# Fitting a helical minibinder to profilin

This site on profilin from Autobranchia mixes two kinds of chemistry. Leucines, isoleucines and aromatic rings form a nonpolar surface, while glutamates and aspartates sit among and beside them. A binder has to cover the first group without stranding the charges of the second away from water or a partner.

Target sequence: MEVSRLENSSLREEYVLKLWDSYILDNLVEADPCQIGIYDVRTKRRITSSDGFWVSPKELEVVIEGVTYPDLVQRNGLVINGKTYDVRLADGKNGIFARKEFHGCTVCKTFTLLIIAVTDERYEAKVCNEQVMKLGDFLRRAGL

Starting binder, 63 residues: MSRAEKKARAREILEQIRALVREYRATGDEELKREIGRKFDELDEVLPGSMGVRNYRSYVMGL

The two are predicted to dock like this:
Amino acid sequence: MEVSRLENSSLREEYVLKLWDSYILDNLVEADPCQIGIYDVRTKRRITSSDGFWVSPKELEVVIEGVTYPDLVQRNGLVINGKTYDVRLADGKNGIFARKEFHGCTVCKTFTLLIIAVTDERYEAKVCNEQVMKLGDFLRRAGL
Amino acid sequence: MSRAEKKARAREILEQIRALVREYRATGDEELKREIGRKFDELDEVLPGSMGVRNYRSYVMGL
Repeated sequence: MEVSRLENSSLREEYVLKLWDSYILDNLVEADPCQIGIYDVRTKRRITSSDGFWVSPKELEVVIEGVTYPDLVQRNGLVINGKTYDVRLADGKNGIFARKEFHGCTVCKTFTLLIIAVTDERYEAKVCNEQVMKLGDFLRRAGL
Repeated sequence: MSRAEKKARAREILEQIRALVREYRATGDEELKREIGRKFDELDEVLPGSMGVRNYRSYVMGL
């Protein structure tokens, strides 16, 4: 039992790493125009972010709650890095898509991560949303 | 570099990262984690700004 459990854990890890390889190779984006922040959803610690892209702990608290309860952000907007975005789509579970003029903002929540991506007018906000939510779907399938 | 060349180079680096992770699991050698970090730096040069690479780096370095 113990040995079998350790072997299954090692096999699961190898499977997950291979899934990451396939995702990256199948979704090869040469340069992503999005500014991105990735946070631990439980602790709100920043895991990584684009230079100059910061989301405060208070903003994170509201965003995380807003993914589950969109009413919290639909009327007054979603505030990210001090900017307010109008919510366009929110499923009450996995994410929020919001816009501010020609800019777009996507929030994607997995079991462990909160991913926030913003685009400017040079790039299609809907496409960025699809890519981020596809990554979220992949992460959830991998148990993240 | 062309898209095909980027894909081939990225595949090489990803395979190297998986091999280093296996070695790290087998040995516990913390120097291997630093080597993995350097491989992620190489991958970032091939695919600058890739959200998938950023998330994968966070996942692997947290192992």

The binder's first helix lies along the target's helical stretch from E13 to L25. Its third helix meets target W20 and reaches strand residues I36 and I38.

All structures and outcomes here are computed predictions, with no affinity measurement behind them. Each step makes a mutation in the incumbent, the best design so far, and is judged against it.

## 1. G to R at position 49

Introducing G to R at position 49 leaves predicted affinity about unchanged. This loop glycine only grazes target D32, whereas arginine rests against it and forms a salt bridge. Meanwhile, binder N55 loses contact with target I38. The new charge pair may gain little over interacting with water. The starting design remains the incumbent.

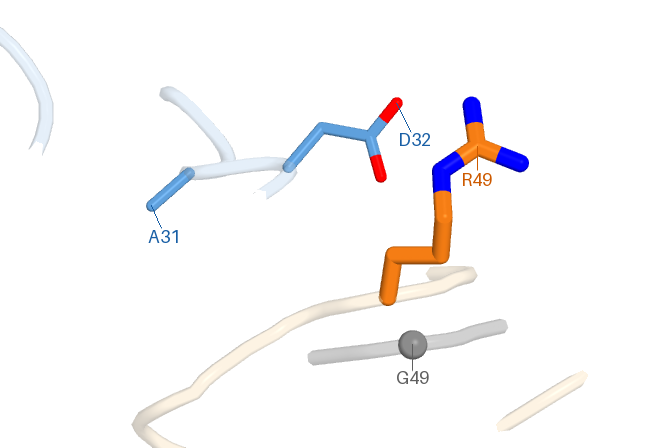
G to R at position 49 near target A31 and D32, with the old side chain gray, the new one orange and target residues blue. These views use one predicted model apiece and draw its polar contacts as dashes; the text follows the consensus of the predictions, so the two can differ.

## 2. G to N at position 52

In this binder, G to N at position 52 greatly boosts predicted binding. The glycine, in helix 3, only skims target W20, Y23 and I24. Asparagine lies against Y23 and hydrogen-bonds to the backbone of target N27, plausibly filling a gap while satisfying a polar group.

Binder M51 also gains target Q131 and binder L63 gains target E13, while binder V53 leaves target I24. N52 is carried forward.

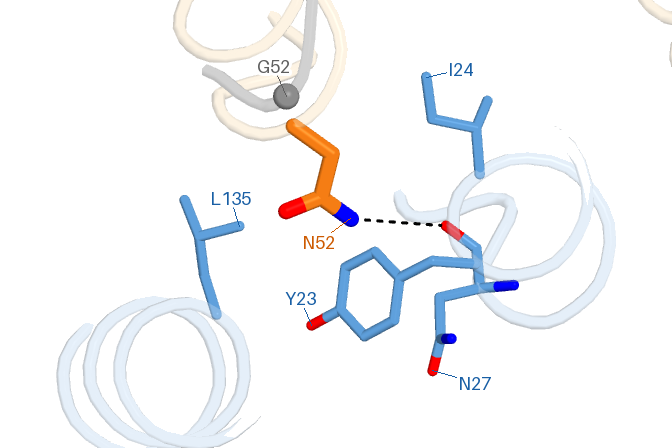
G to N at position 52, with target Y23, I24, N27 and L135.

## 3. G to I at position 49

G to I at position 49 is a large predicted impairment. Isoleucine settles against target D32, where glycine only brushes A31 and D32, but a salt bridge between binder K6 and target E30 disappears. Since arginine is tolerated in step 1, size alone is an unlikely cause; branching close to the backbone may strain this loop. G49 stays.

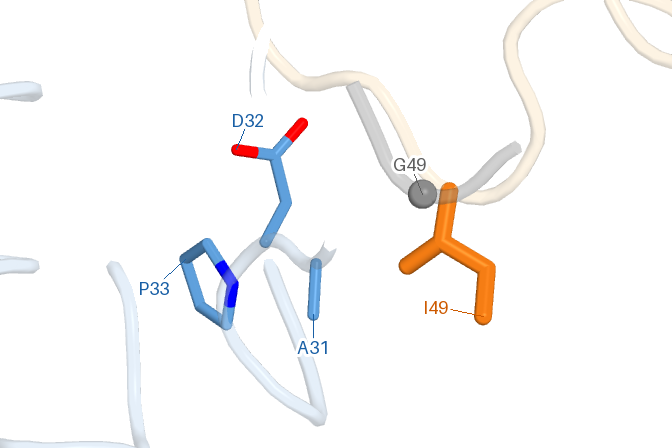
G to I at position 49, with target A31, D32 and P33.

## 4. R to K at position 54

Introducing R to K at position 54 decreases modelled affinity. Both side chains are positive, and both reach from helix 3 to target strand residue I36, so the contacts do not explain the loss. Arginine's broad, flat tip may suit the strand surface better. R54 stays.

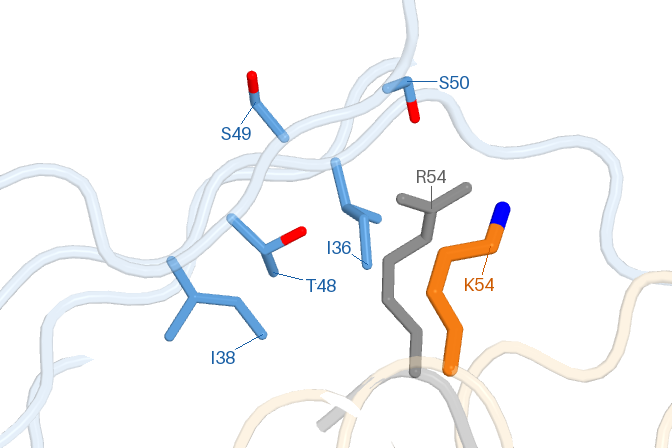
R to K at position 54, with target I36, I38, T48, S49 and S50.

## 5. Y to K at position 56

Y to K at position 56 sharply reduces predicted binding. In the incumbent, this helix 3 tyrosine covers target L17, W20 and I24. With lysine, the binder cannot be placed reliably on the target. The likely cost is removing a ring from a nonpolar patch and putting a charge there instead. Y56 stays.

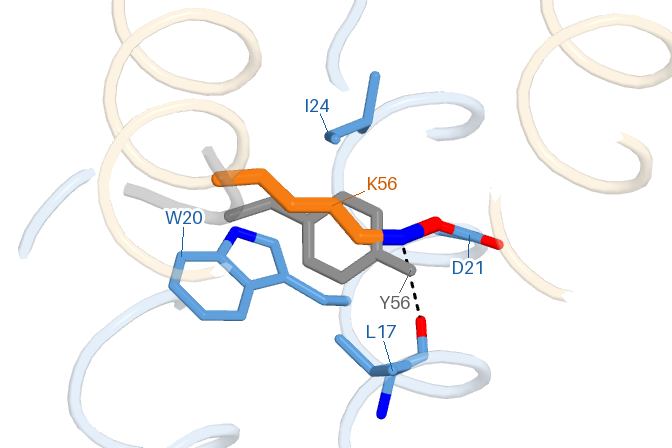
Y to K at position 56, with target L17, W20, D21 and I24.

## 6. G to S at position 62

G to S at position 62 is a predicted improvement. Neither residue keeps a stable hold on the target, so contacts offer no explanation. Serine is less flexible than glycine and may steady the end of helix 3. S62 joins N52 in the incumbent.

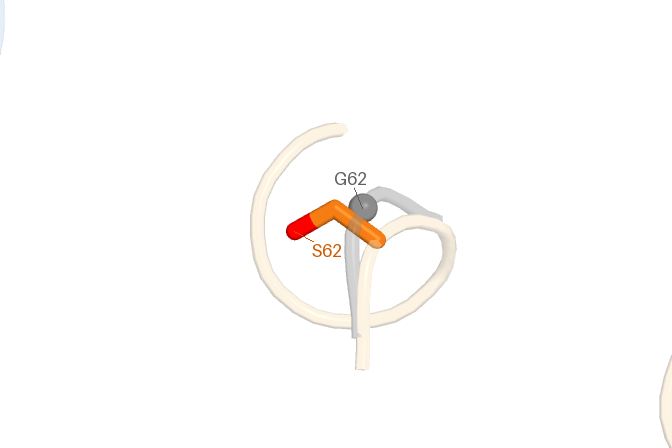
G to S at position 62, with no target residue near enough to draw.

## 7. L to A at position 14

Introducing L to A at position 14 greatly decreases expected affinity. Leucine extends from helix 1 to target D21, I24 and L25, and the alanine variant has no dependable bound arrangement. A methyl group is probably too short to fill this space, which suggests that leucine anchors the helix. L14 stays.

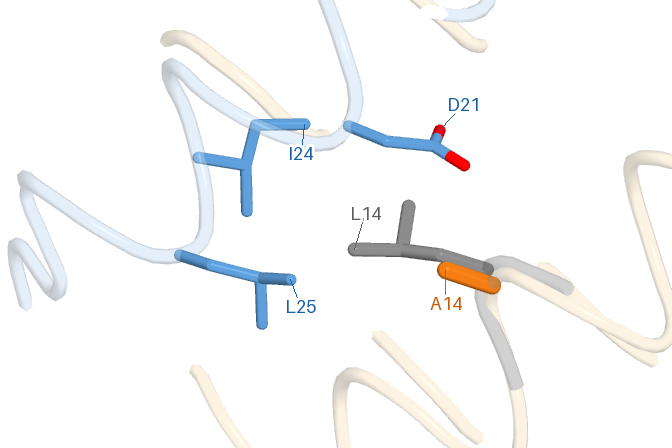
L to A at position 14, overlaid on the incumbent's pose, with target D21, I24 and L25.

## 8. Y to F at position 56

In this binder, Y to F at position 56 reduces computed binding. Phenylalanine covers the same target residues, L17, W20 and I24, leaving the loss unexplained by contacts. Only the hydroxyl is missing, so that end of the ring may face water or other polar surroundings. Tyrosine is retained.

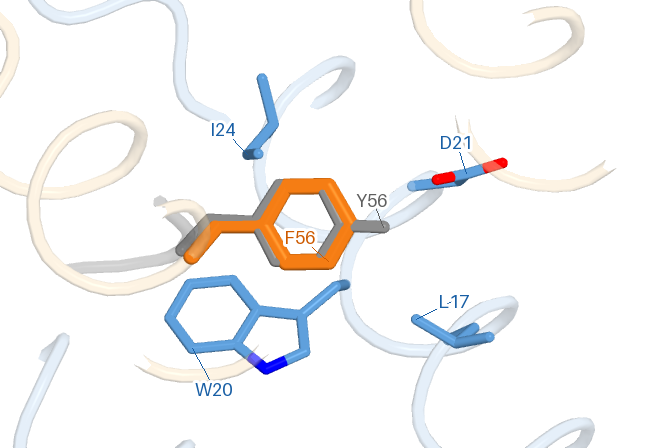
Y to F at position 56, with target L17, W20, D21 and I24.

## 9. N to P at position 52

N to P at position 52 is a predicted impairment. Proline keeps target Y23 and adds V29, but loses the hydrogen bond to target N27. Binder L47 and P48 gain target E30, binder M51 trades target Q131 for I36, and binder N55 loses target L135. The added packing apparently fails to repay losing the amide and constraining the backbone. N52 stays.

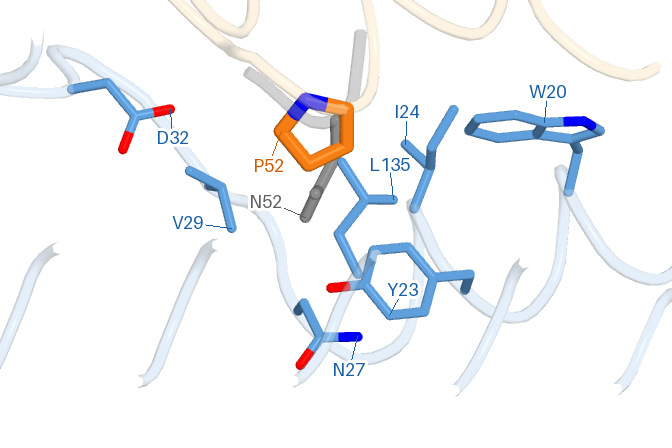
N to P at position 52, with target residues including Y23, N27, V29 and L135.

## 10. N to F at position 52

Introducing N to F at position 52 decreases predicted affinity by a wide margin. The ring meets target N27 and Q131, giving up both the Y23 contact and the backbone hydrogen bond. Binder R54 also loses target T48. Phenylalanine may be too bulky to let helix 3 sit as before. The incumbent stands.

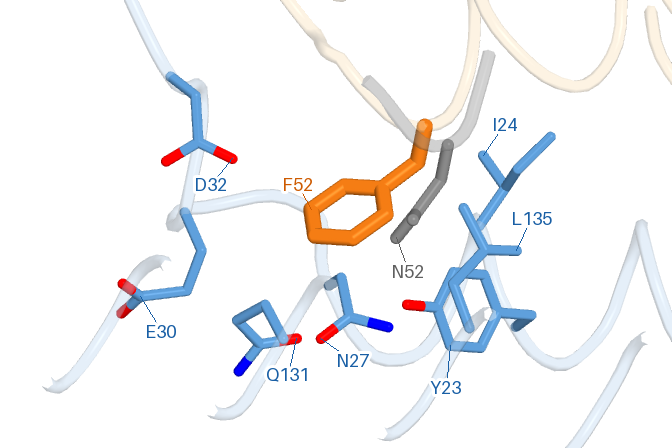
N to F at position 52, with target residues including Y23, N27 and Q131.

## 11. L to I at position 47

L to I at position 47 does not appreciably alter modelled binding. This loop residue keeps target L28 and adds E30. Binder P48 also gains E30, and binder M51 gains target I36 and L135. Extra contacts evidently need not make a better design. L47 stays.

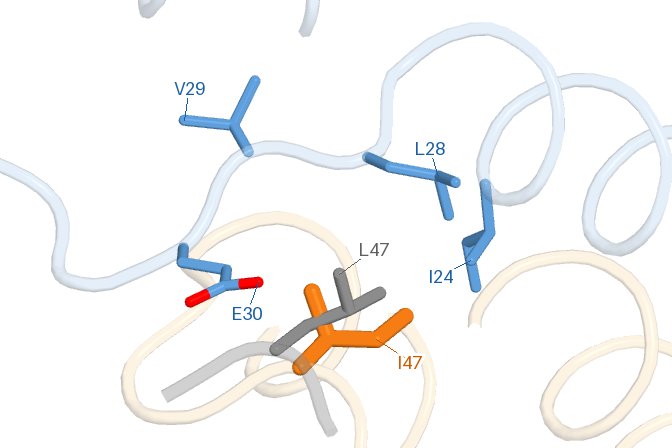
L to I at position 47, with target I24, L28, V29 and E30.

## 12. Y to W at position 56

Y to W at position 56 is a large computed impairment. Tyrosine's fit against target L17, W20 and I24 gives way to a complex with no trustworthy geometry. The larger indole probably crowds the patch. Together with lysine and phenylalanine, it suggests that both ring size and the hydroxyl matter. Y56 stays.

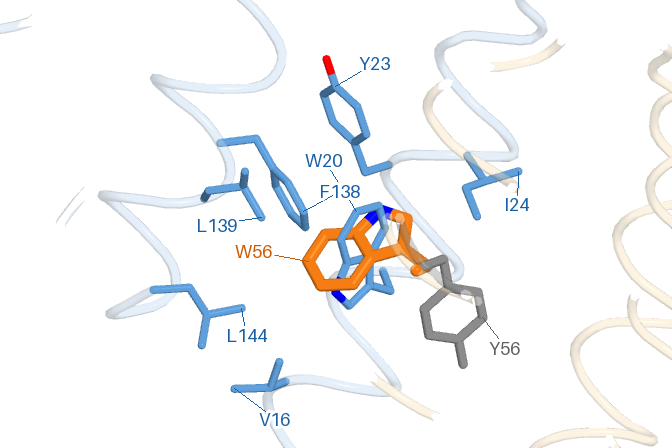
Y to W at position 56, overlaid on the incumbent's pose, with target residues including W20, Y23, I24 and L139.

## 13. N to V at position 55

Introducing N to V at position 55 increases predicted affinity. Asparagine places a polar amide from helix 3 among target W20, I38 and L135. Valine keeps these neighbours and adds target L139. A similarly sized hydrocarbon probably suits the pocket because it avoids the cost of stripping water from an amide. V55 is carried forward with N52 and S62.

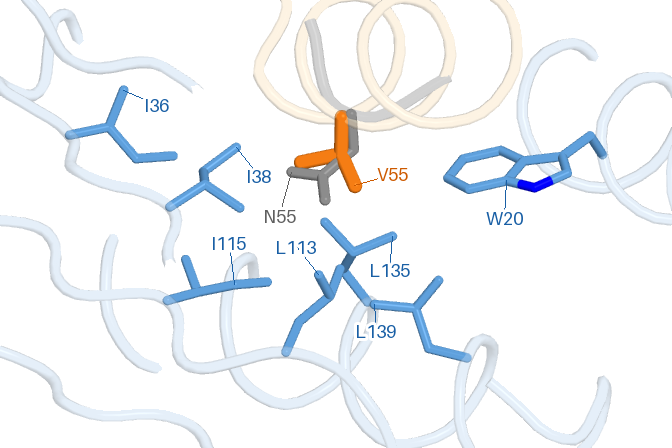
N to V at position 55, with target residues including W20, I38, L135 and L139.

## 14. D to E at position 44

In this binder, D to E at position 44 makes little difference to expected binding. Neither side chain engages the target consistently from helix 2. The mutation preserves the charge and adds only a methylene, which fits a neutral result. D44 stays.

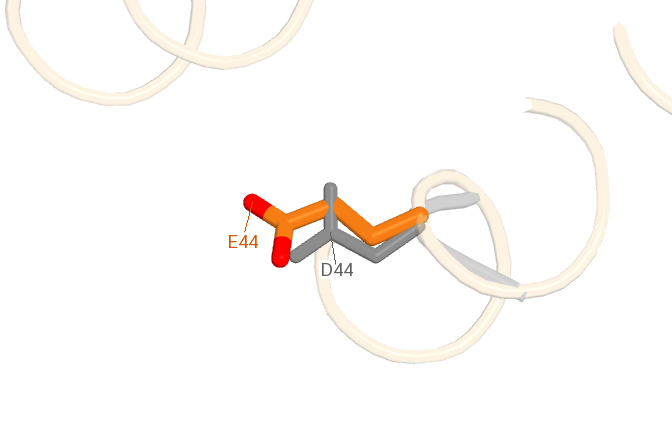
D to E at position 44, with no target residue within drawing range.

## 15. R to F at position 18

R to F at position 18 is a predicted wash. This helix 1 arginine forms salt bridges with target E14 and D21 and lies against L17 and K18, close to the lysine's like charge. Phenylalanine instead contacts target D21, I24 and L25.

Its neighbours adjust: binder R22 pairs with target D21, binder R25 hydrogen-bonds to the target S10 backbone, binder L14 trades target D21 for L28, and binder K7 leaves target L25 and L28. Gains and losses seem to cancel. R18 stays.

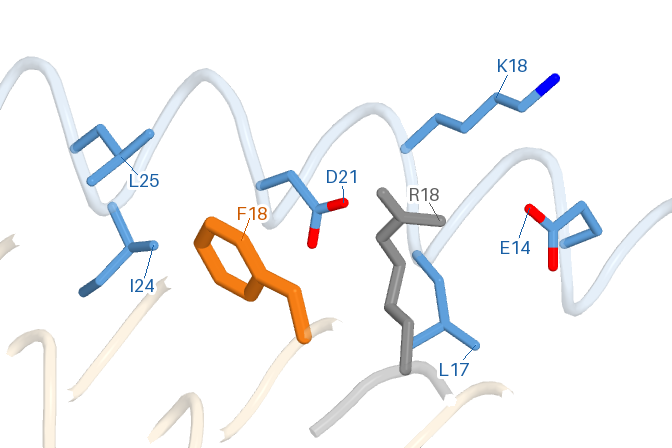
R to F at position 18, with target E14, L17, K18, D21, I24 and L25.

## 16. P to N at position 48

Introducing P to N at position 48 leaves computed affinity much the same. The loop proline has only a glancing contact with target E30, and asparagine finds no lasting partner. The backbone of binder M51 gains a hydrogen bond to target D32, without evident benefit. P48 stays.

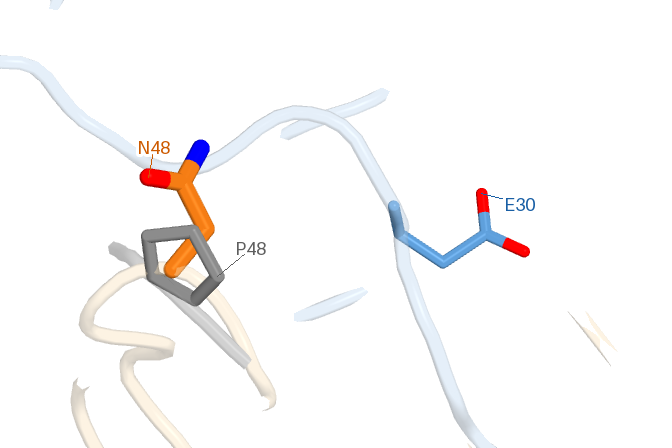
P to N at position 48, with target E30.

## 17. R to L at position 25

R to L at position 25 does not noticeably alter predicted binding. Leucine still touches target E13 from helix 1, but cannot form arginine's salt bridge. Binder Y59 gains a hydrogen bond to E13, perhaps compensating. Binder V53 regains target I24, while binder R54 loses target I38. R25 stays.

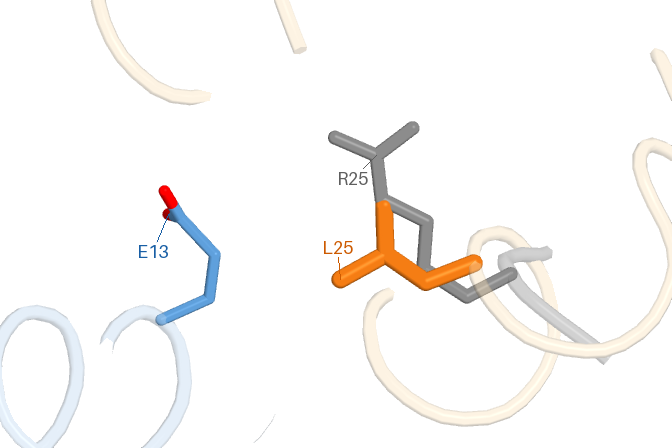
R to L at position 25, with target E13.

## 18. N to L at position 52

N to L at position 52 is a large predicted impairment. In this incumbent, asparagine contacts target Y23 without the earlier N27 hydrogen bond, so that bond alone cannot explain the preference. Leucine reaches target Y23, I24, N27 and L135, but binder R54 loses target I38 and its hydrogen bond to target T48. As with phenylalanine, nonpolar bulk may shift helix 3 away from the strands. N52 stays.

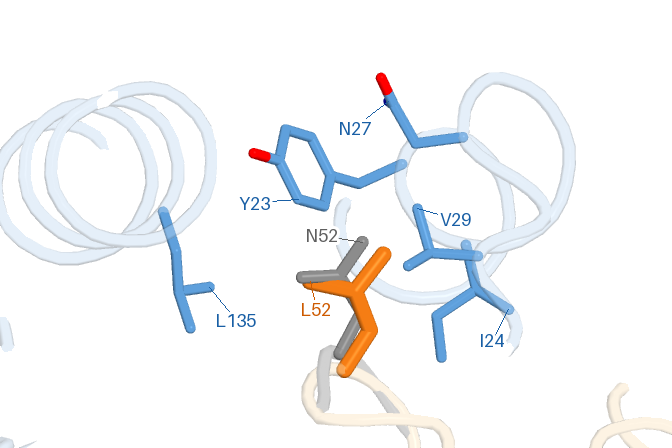
N to L at position 52, with target Y23, I24, N27, V29 and L135.

## 19. L to E at position 47

Introducing L to E at position 47 leaves modelled affinity roughly unchanged. Glutamate still rests against target L28, although binder K7 loses its contact there. Its methylenes may supply the packing while its charge faces water. L47 stays.

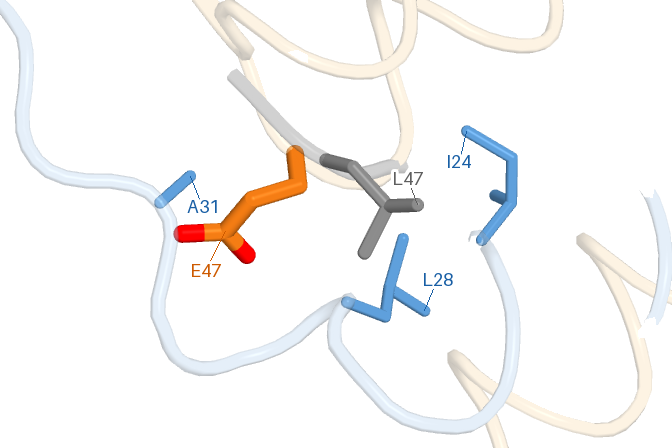
L to E at position 47, with target I24, L28 and A31.

## The resulting design

The best design is the incumbent from step 13, carrying G to N at position 52, N to V at position 55 and G to S at position 62. It is predicted to bind far better than the start, with a confidently modelled interface.

Final sequence: MSRAEKKARAREILEQIRALVREYRATGDEELKREIGRKFDELDEVLPGSMNVRVYRSYVMSL

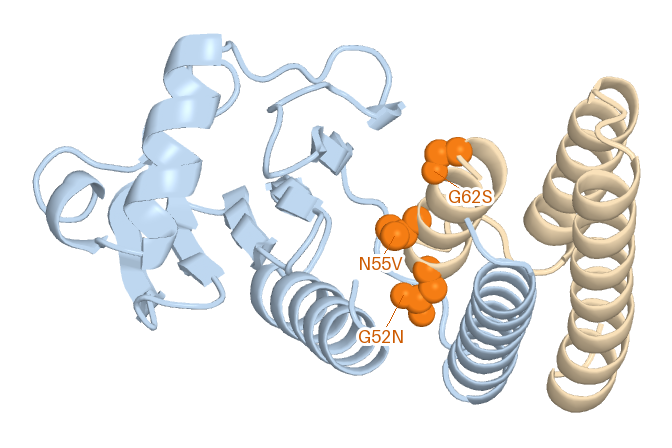
The final complex, with the target pale blue, the binder pale orange and side chains that differ from the start as orange spheres.

## What this target wants

The predictions favor a closely fitted nonpolar core. Binder position 14 prefers leucine to alanine against target I24 and L25. Binder position 55 prefers valine to asparagine among target W20, I38, L135 and L139. At binder position 56, facing target L17, W20 and I24, tyrosine beats lysine and both alternative rings. Binder M51 and Y59 extend this core but are untested.

Beside the core, the predictions favor a compact, polar asparagine at binder position 52 against target Y23, and arginine over lysine at binder position 54 against the strands. Serine at binder position 62 helps, apparently indirectly. Binder positions 18, 25, 44, 47 and 48 tolerate the mutations tried, even where salt bridges are removed.

The binder changes to avoid, by these predictions, are shortening L14, replacing Y56, placing isoleucine at loop position 49, and using glycine, proline or a bulky nonpolar side chain at position 52.